Mutations in a two-helix minibinder against a Maritalea isomerase

Target, 5-carboxymethyl-2-hydroxymuconate Delta-isomerase from Maritalea (possibly a single domain): MPHIIVEYAQNLAGERDIQTMCEAIFDEIASHPTFPDPSAIKVRALPYQHHVQALENDRFVHATIKLLPGRDEATKKELTGALHALLLKRLPEAASHSVDIEDLSSAYVKSAR

Starting binder, 75 residues: SEEDEEEYKEVRNALFLLRMIMFRVKEDFKDELEEAESEEEAEEAEEEFERIMRAIKEIRQVLEDEEIEVERRMS

Predicted structure:
């Protein structure tokens, strides 16, 4: 049941590029064997108008993968690595590309359908 | 250009169709696992699924490279 949330500097990319990036993220995640049901995958991106970092180019992109617990570290690294490569390829103008992954809590619920 | 926009539409259409193929492959795999009567049958289904998904990923990479290139020409 993964949620992928991408946070990015608003001036990093246009809306078309962000939308097609989200679709590429969906396809990448859906193609991984640890996610058998593509209807469970959710991808969204959030622009940040206000941001700072100690780099001359201050544009960033950061993605978080939130998934049900139970995957081992090797699987998690495959997912973050694949997503990191995708961000580098699609948003090369950012000075910072990072991906994190975290388990959803035991309190997680979703609607079934 | 008009040529770039047409190329973009074609690549986008191809990616959409590939996604639909991937959904069908995953659904067929789910059905094969549910119907498997032995560990051996399940392993055979997994191996075939992995081969097909690998091919899908390779094709997707080519199409996404083209998508990115066309987007840059249009921006």
């Amino acid at each position: 049941m993964p949620h992928i949330i991408v946070e990015y500097a608003q001036n990093l990319a246009g809306e078309r590029d962000i939308q097609t990036m989200c679709e590429a993220i969906f396809d990448e995640i859906a193609s991984h064997p640890t996610f058998p049901d593509p209807s469970a995958i959710k991808v969204r991106a959030l622009p940040y108008q206000h941001h700072v970092q100690a780099l001359e180019n201050d544009r960033f992109v950061h993605a978080t993968i939130k998934l049900l617990p139970g995957r081992d570290e090797a699987t998690k690294k495959e997912l973050t690595g694949a997503l990191h490569a995708l961000l580098l390829k699609r948003l090369p103008e950012a000075a910072s590309h990072s991906v994190d992954i975290e388990d959803l809590s035991s309190a997680y619920v979703k609607s079934a359908r | 250009s008009e040529e770039d926009e047409e190329e973009y539409k074609e690549v986008r259409n191809a990616l959409f169709l590939l996604r639909m193929i991937m959904f069908r492959v995953k659904e067929d795999f789910k059905d094969e696992l549910e119907e498997a009567e032995s560990e051996e049958e399940a392993e055979e289904a997994e191996e075939e699924f992995e081969r097909i998904m690998r091919a899908i990923k390779e094709i997707r990479q080519v199409l996404e490279d083209e998508e990115i290139e066309v987007e840059r020409r249009m921006s």

The site on the target was mostly helical. It ran from R16 and D17 past T20, E23, F26, D27 and E28 to A30 and S31, and took in F35, P36 and P38 beyond them and the basic pair K89 and R90 alongside. All structures and outcomes here were computed, and none came from an experiment. Each trial mutated the best binder so far, called the incumbent, and was compared with it.

Trial 1 changed Q to E at position 61 and R to Q at position 72, both in the binder's second helix. The variant's predicted affinity was maintained, and the incumbent stayed. Position 61 only grazed the target's K89 with either side chain. Binder R72 had hydrogen-bonded to the K89 backbone, whereas Q72 made no lasting contact, so that bond appeared dispensable.

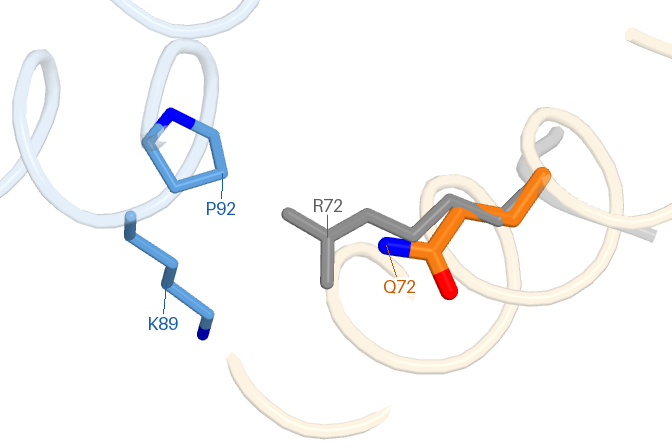
R to Q at position 72 near target K89 and P92, with the old side chain gray, the new one orange and target residues blue. In every panel, a dashed line is a polar contact in that particular model; the discussion ignores those that don't recur across predictions.

Trial 2 changed R to E at position 19, in the first helix, and E to P at position 71, in the second. This left the modelled hold on the target far looser. Binder R19 had lain against target F26 and formed a salt bridge with D27; E19 put a negative charge beside that same acid. P71 touched target R16 but gave up the glutamate's hydrogen bond to T20, and binder Y8 and R12 lost contacts too. Charge repulsion and proline's disruption of a helix were both plausible causes. The pair was dropped.

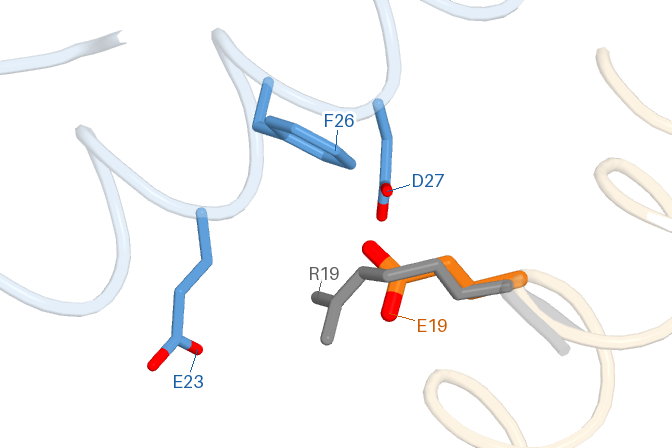
R to E at position 19, with target E23, F26 and D27.

Trial 3 changed F to L at position 23 and D to H at position 65. The outcome was no real change in predicted binding, and neither was kept. Binder F23 had rested on target F26 and P38, while the smaller leucine reached only P38. H65 lost the aspartate's salt bridge to target K89. Neither the ring nor that bridge seemed essential.

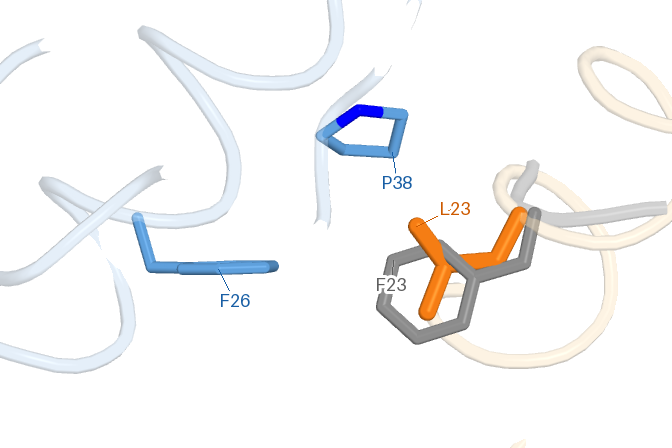
F to L at position 23, with target F26 and P38.

Trial 4 changed E to Y at position 67 alone. My read from the model was a large loss in affinity, and it was discarded. Binder E67 had sat against target T20 and paired with R90. Tyrosine touched both and hydrogen-bonded to T20, but could not supply the salt bridge. Binder E64 picked up R90 instead, while Y8 left target R16 and R60 lost its bond to the D27 backbone. I inferred that the position suited an acid better than a bulky ring, which seemed to disturb its neighbors.

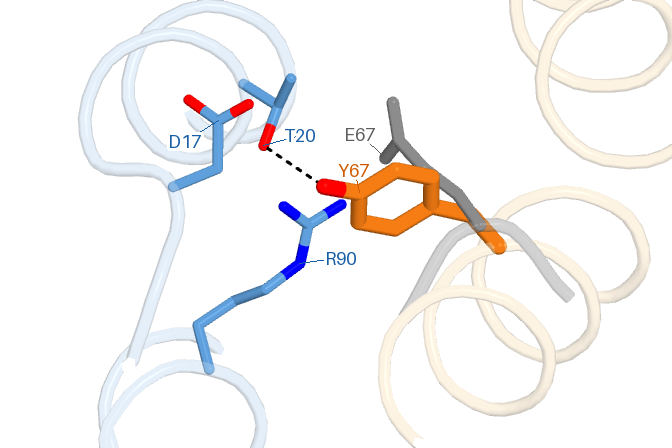
E to Y at position 67, with target D17, T20 and R90.

Trial 5 changed K to R at position 57 and I to E at position 68. Predicted affinity decreased sharply, so the incumbent stood. Binder R57 stayed against target S31 and added a hydrogen bond to its backbone. I68 had nestled against both target K89 and R90; E68 formed a salt bridge with K89 but let go of R90. New polar contacts may have been a poor trade for nonpolar packing against those long side chains, though the two mutations were not separated.

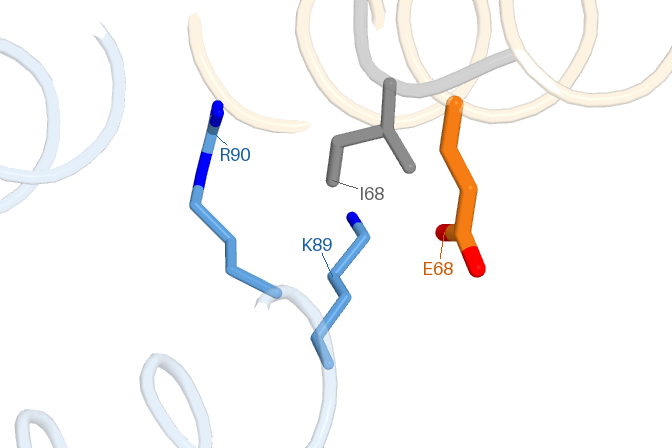
I to E at position 68, with target K89 and R90.

Trial 6 changed F to M at position 23 and K to L at position 57. These left the computed hold looser and were set aside. Binder M23 still met target F26 and P38, and L57 still met S31, so the local contacts did not explain the loss. Elsewhere, binder R60 lost its salt bridge to target E28 and its bond to the D27 backbone, and R12 came off T20.

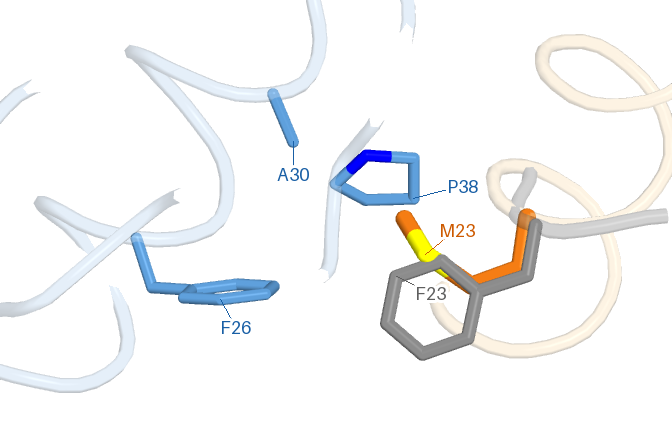
F to M at position 23, with target F26, A30 and P38.

Trial 7 changed R to H at position 60 and Q to N at position 61. The outcome was a large loss of predicted binding, and both were dropped. Binder R60 had spanned target D27, E28 and S31 through hydrogen bonds and a salt bridge. The shorter, mostly neutral histidine held only D27. Position 61 merely brushed target K89 before and after, making the loss of arginine's reach and charge the likelier cause.

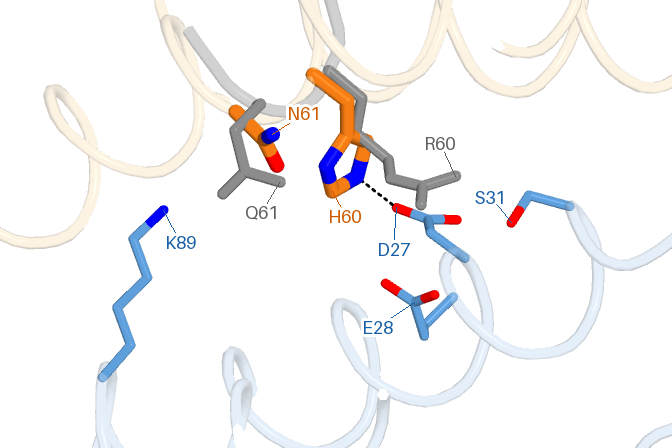
R to H at position 60 and Q to N at position 61, with target D27, E28, S31 and K89.

Trial 8 changed K to E at position 26 and E to Q at position 71. The model pointed to a probable loss in affinity, and the incumbent remained. Binder K26 had donated hydrogen bonds to the backbone of target A30 and F35 while lying along P36 and P38. Glutamate cannot donate to backbone carbonyls, and E26 made only glancing contacts. Q71 kept the hydrogen bond to target T20 but no longer lay against it. Either change could have contributed.

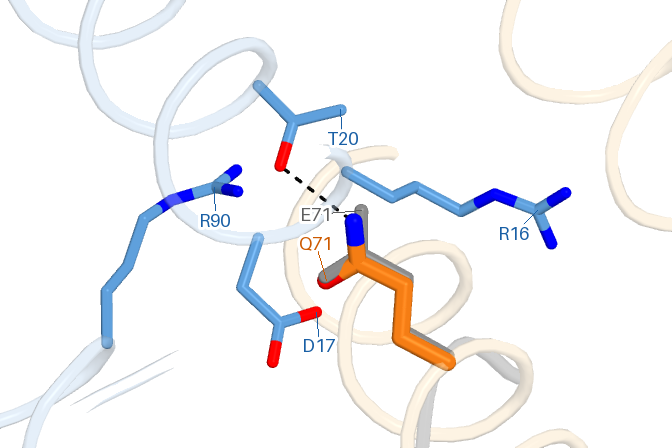
E to Q at position 71, with target R16, D17, T20 and R90.

Trial 9 changed K to A at position 57 and D to E at position 65. Predicted affinity held steady, and neither was adopted. Binder A57 lost the lysine's contact with target S31, while E65 preserved the salt bridge to K89. A long side chain at 57 seemed unnecessary. Binder R60 again lost its bond to the target's D27 backbone, so that loss alone need not be costly.

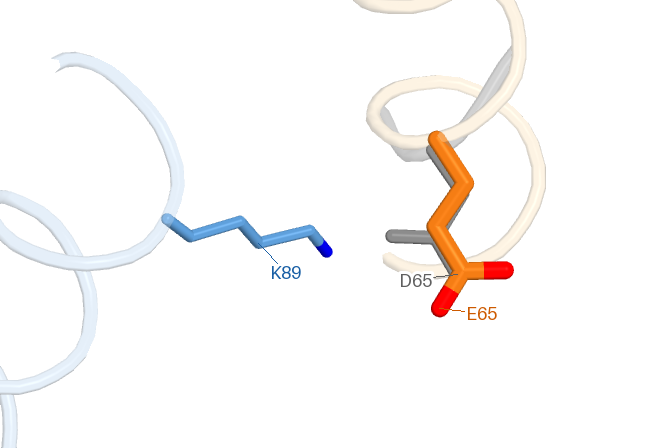
D to E at position 65, with target K89.

Trial 10 changed E to V at position 64 and I to W at position 68. The modelled hold became far looser, and the pair was rejected. The variant could not be placed reliably on the target, so there were no new contacts to read. Valine removed an acid near target D27 but is a poor helix former, and tryptophan may have been too large for isoleucine's place against K89 and R90.

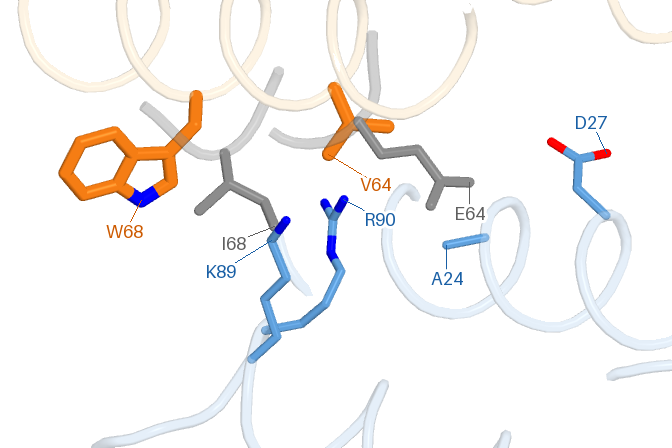
I to W at position 68 and E to V at position 64, with target A24, D27, K89 and R90.

Trial 11 changed R to Y at position 19 and M to L at position 74. The outcome was a large loss of predicted binding, so neither went forward. Again the model settled on no trustworthy arrangement. Binder M74 had only skimmed target R16, whereas R19 had engaged F26 and D27. Both replacements of R19 removed its positive charge and accompanied large losses, which suggested that it mattered, though neither was tested alone.

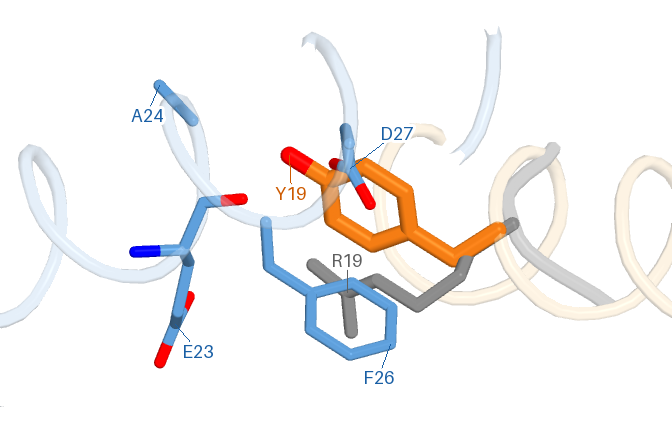
R to Y at position 19, with the variant laid onto the earlier design's pose beside target E23, A24, F26 and D27.

Trial 12 changed E to S at position 64 and E to K at position 71. My read of the prediction was probably no real difference, and the incumbent stayed. The binder's glutamates had sat near target D27 and D17, respectively. S64 instead hydrogen-bonded to target R90, and K71 formed a salt bridge with D17, but both 71 and E67 lost contact with T20. Better charge matching may have been offset by poorer packing.

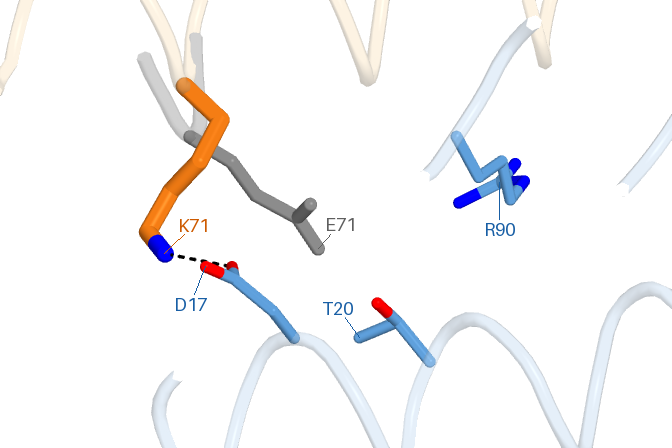
E to K at position 71, with target D17, T20 and R90.

Trial 13 changed M to A at position 22 and V to A at position 25, both in the first helix. Predicted affinity decreased, and the pair was not kept. Binder M22 had covered target A30 and S31, which alanine was too short to reach. Position 25 had no sustained contact with the target in either form.

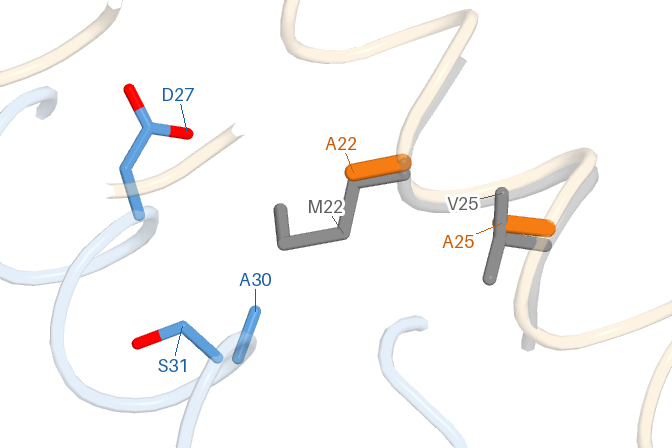
M to A at position 22 and V to A at position 25, with target D27, A30 and S31.

Trial 14 changed V to A at position 25 alone. This left the computed hold tighter, and the variant became the incumbent. Contacts did not explain the gain, since neither side chain engaged the target. Alanine favors a helix more than valine does, so it may have steadied the helix carrying binder M22 and K26. The result also placed the previous trial's loss on the removal of M22.

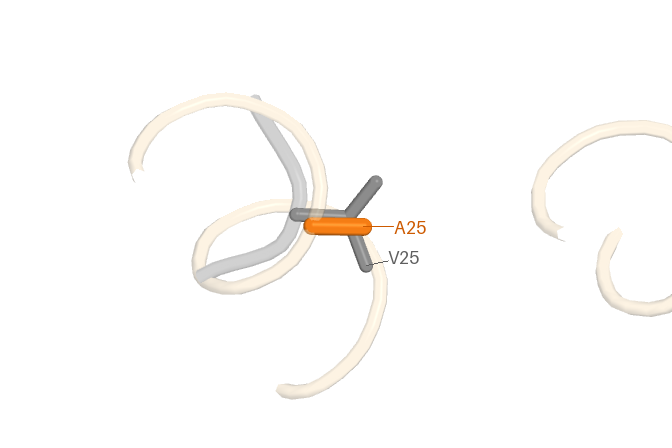
V to A at position 25, with no target residue close enough to be drawn.

Trial 15 changed Y to F at position 8 and E to R at position 64. The outcome was a gain in predicted binding, and both joined A25 in the new incumbent. Binder F8 kept the tyrosine's contact with target R16 and also reached T20. R64 turned a repulsion with target D27 into a salt bridge, bonded to the E23 backbone and leaned on A24, although it lay near the like charge of R90. Binder E5 and M74 also engaged target R16, and E71 paired with R90. The credit could not be divided between the mutations.

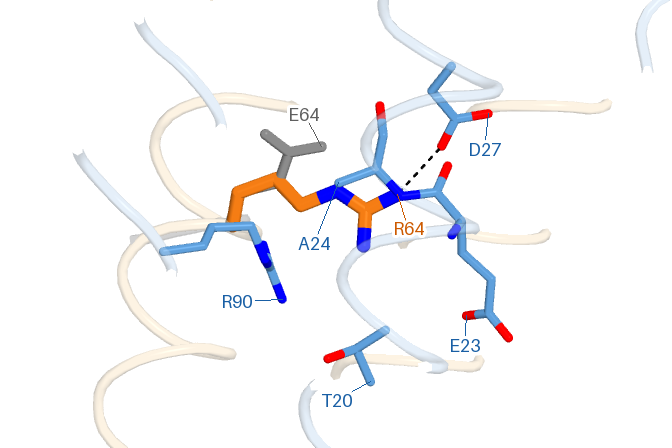
E to R at position 64, with target T20, E23, A24, D27 and R90.

Trial 16 changed D to K at position 65 and I to Y at position 68. The model indicated a large loss in affinity, and the incumbent stood. Binder K65 lost the salt bridge to target K89, and Y68 touched R90 but no longer K89. Since that bridge had been expendable in trial 3, suspicion fell on replacing I68, although a lysine near K89 might have added repulsion.

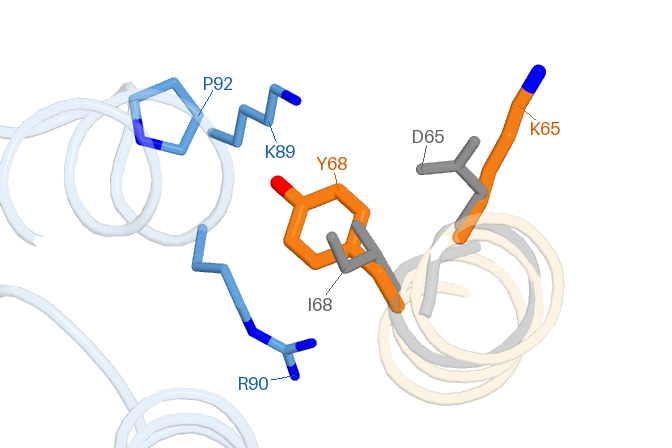
I to Y at position 68 and D to K at position 65, with target K89, R90 and P92.

Trial 17 changed M to H at position 22 and E to G at position 71. Predicted affinity fell steeply, and both were discarded. Binder H22 still lay against target A30 and S31, though with a more polar, rigid side chain. G71 gave up the contacts with target T20 and R90 and scarcely reached R16. Glycine may also have loosened the helix, but the causes could not be separated.

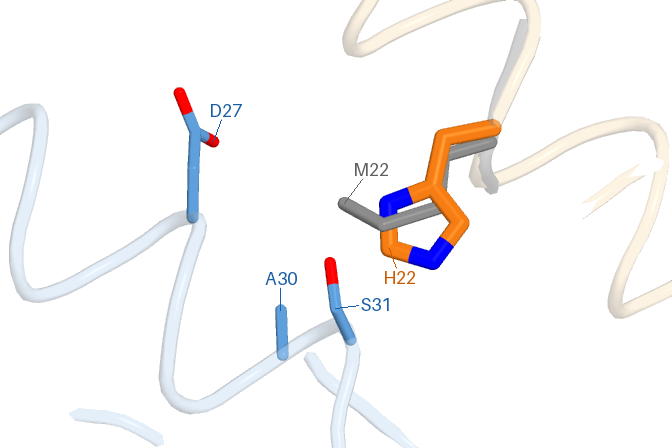
M to H at position 22, with target D27, A30 and S31.

Trial 18 changed R to Q at position 64 and E to L at position 71. This left the modelled hold tighter, and both were carried forward. Binder Q64 only brushed target A24 and R90, losing the D27 salt bridge but also the charge conflict with R90. L71 traded polar contacts for packing against target R16 and T20, and removed the acid near D17. Binder K26 gained a bond to the target's P36 backbone, while R60 lost its bridge to E28. Nonpolar coverage of R16 and T20 may have outweighed the lost bridges, though neither mutation was isolated.

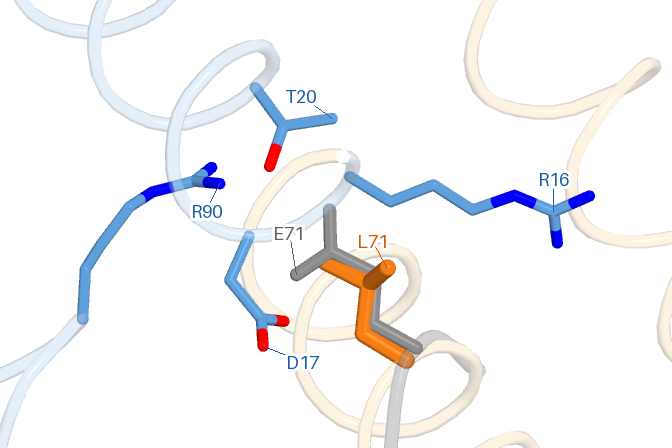
E to L at position 71, with target R16, D17, T20 and R90.

That variant was the best overall, with a confidently modelled interface and far stronger predicted binding than the start. It differed by Y to F at position 8, V to A at position 25, E to Q at position 64 and E to L at position 71.

Final binder: SEEDEEEFKEVRNALFLLRMIMFRAKEDFKDELEEAESEEEAEEAEEEFERIMRAIKEIRQVLQDEEIEVLRRMS

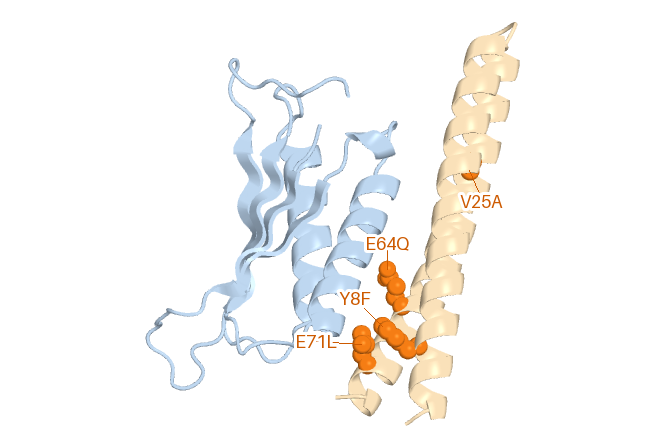
The whole final complex, with the target pale blue, the binder pale orange and the side chains that differ from the start as orange spheres.

The predictions favored long, basic binder side chains along the target's acidic helix and the loop after it: R19 and R60 at D27, and K26 at the backbone of A30, F35 and P36. They favored nonpolar packing from binder M22 on target A30 and S31, I68 on K89 and R90, and F8 and L71 on R16 and T20, together with an acid at 67 facing R90 and alanine at 25, away from the interface. The clearest single-position evidence concerned 22, 25 and 67; the rest came from paired mutations.

Binder positions 57, 61, 65 and 72 tolerated some substitutions, 23 accepted leucine, and 64 served with glutamine or arginine in place of the acid. The predictions argued against removing the positive charge at 19, 26 or 60, trimming 22 to alanine, placing aromatic rings at 67 or 68 or an acid at 68, and putting proline or glycine at 71.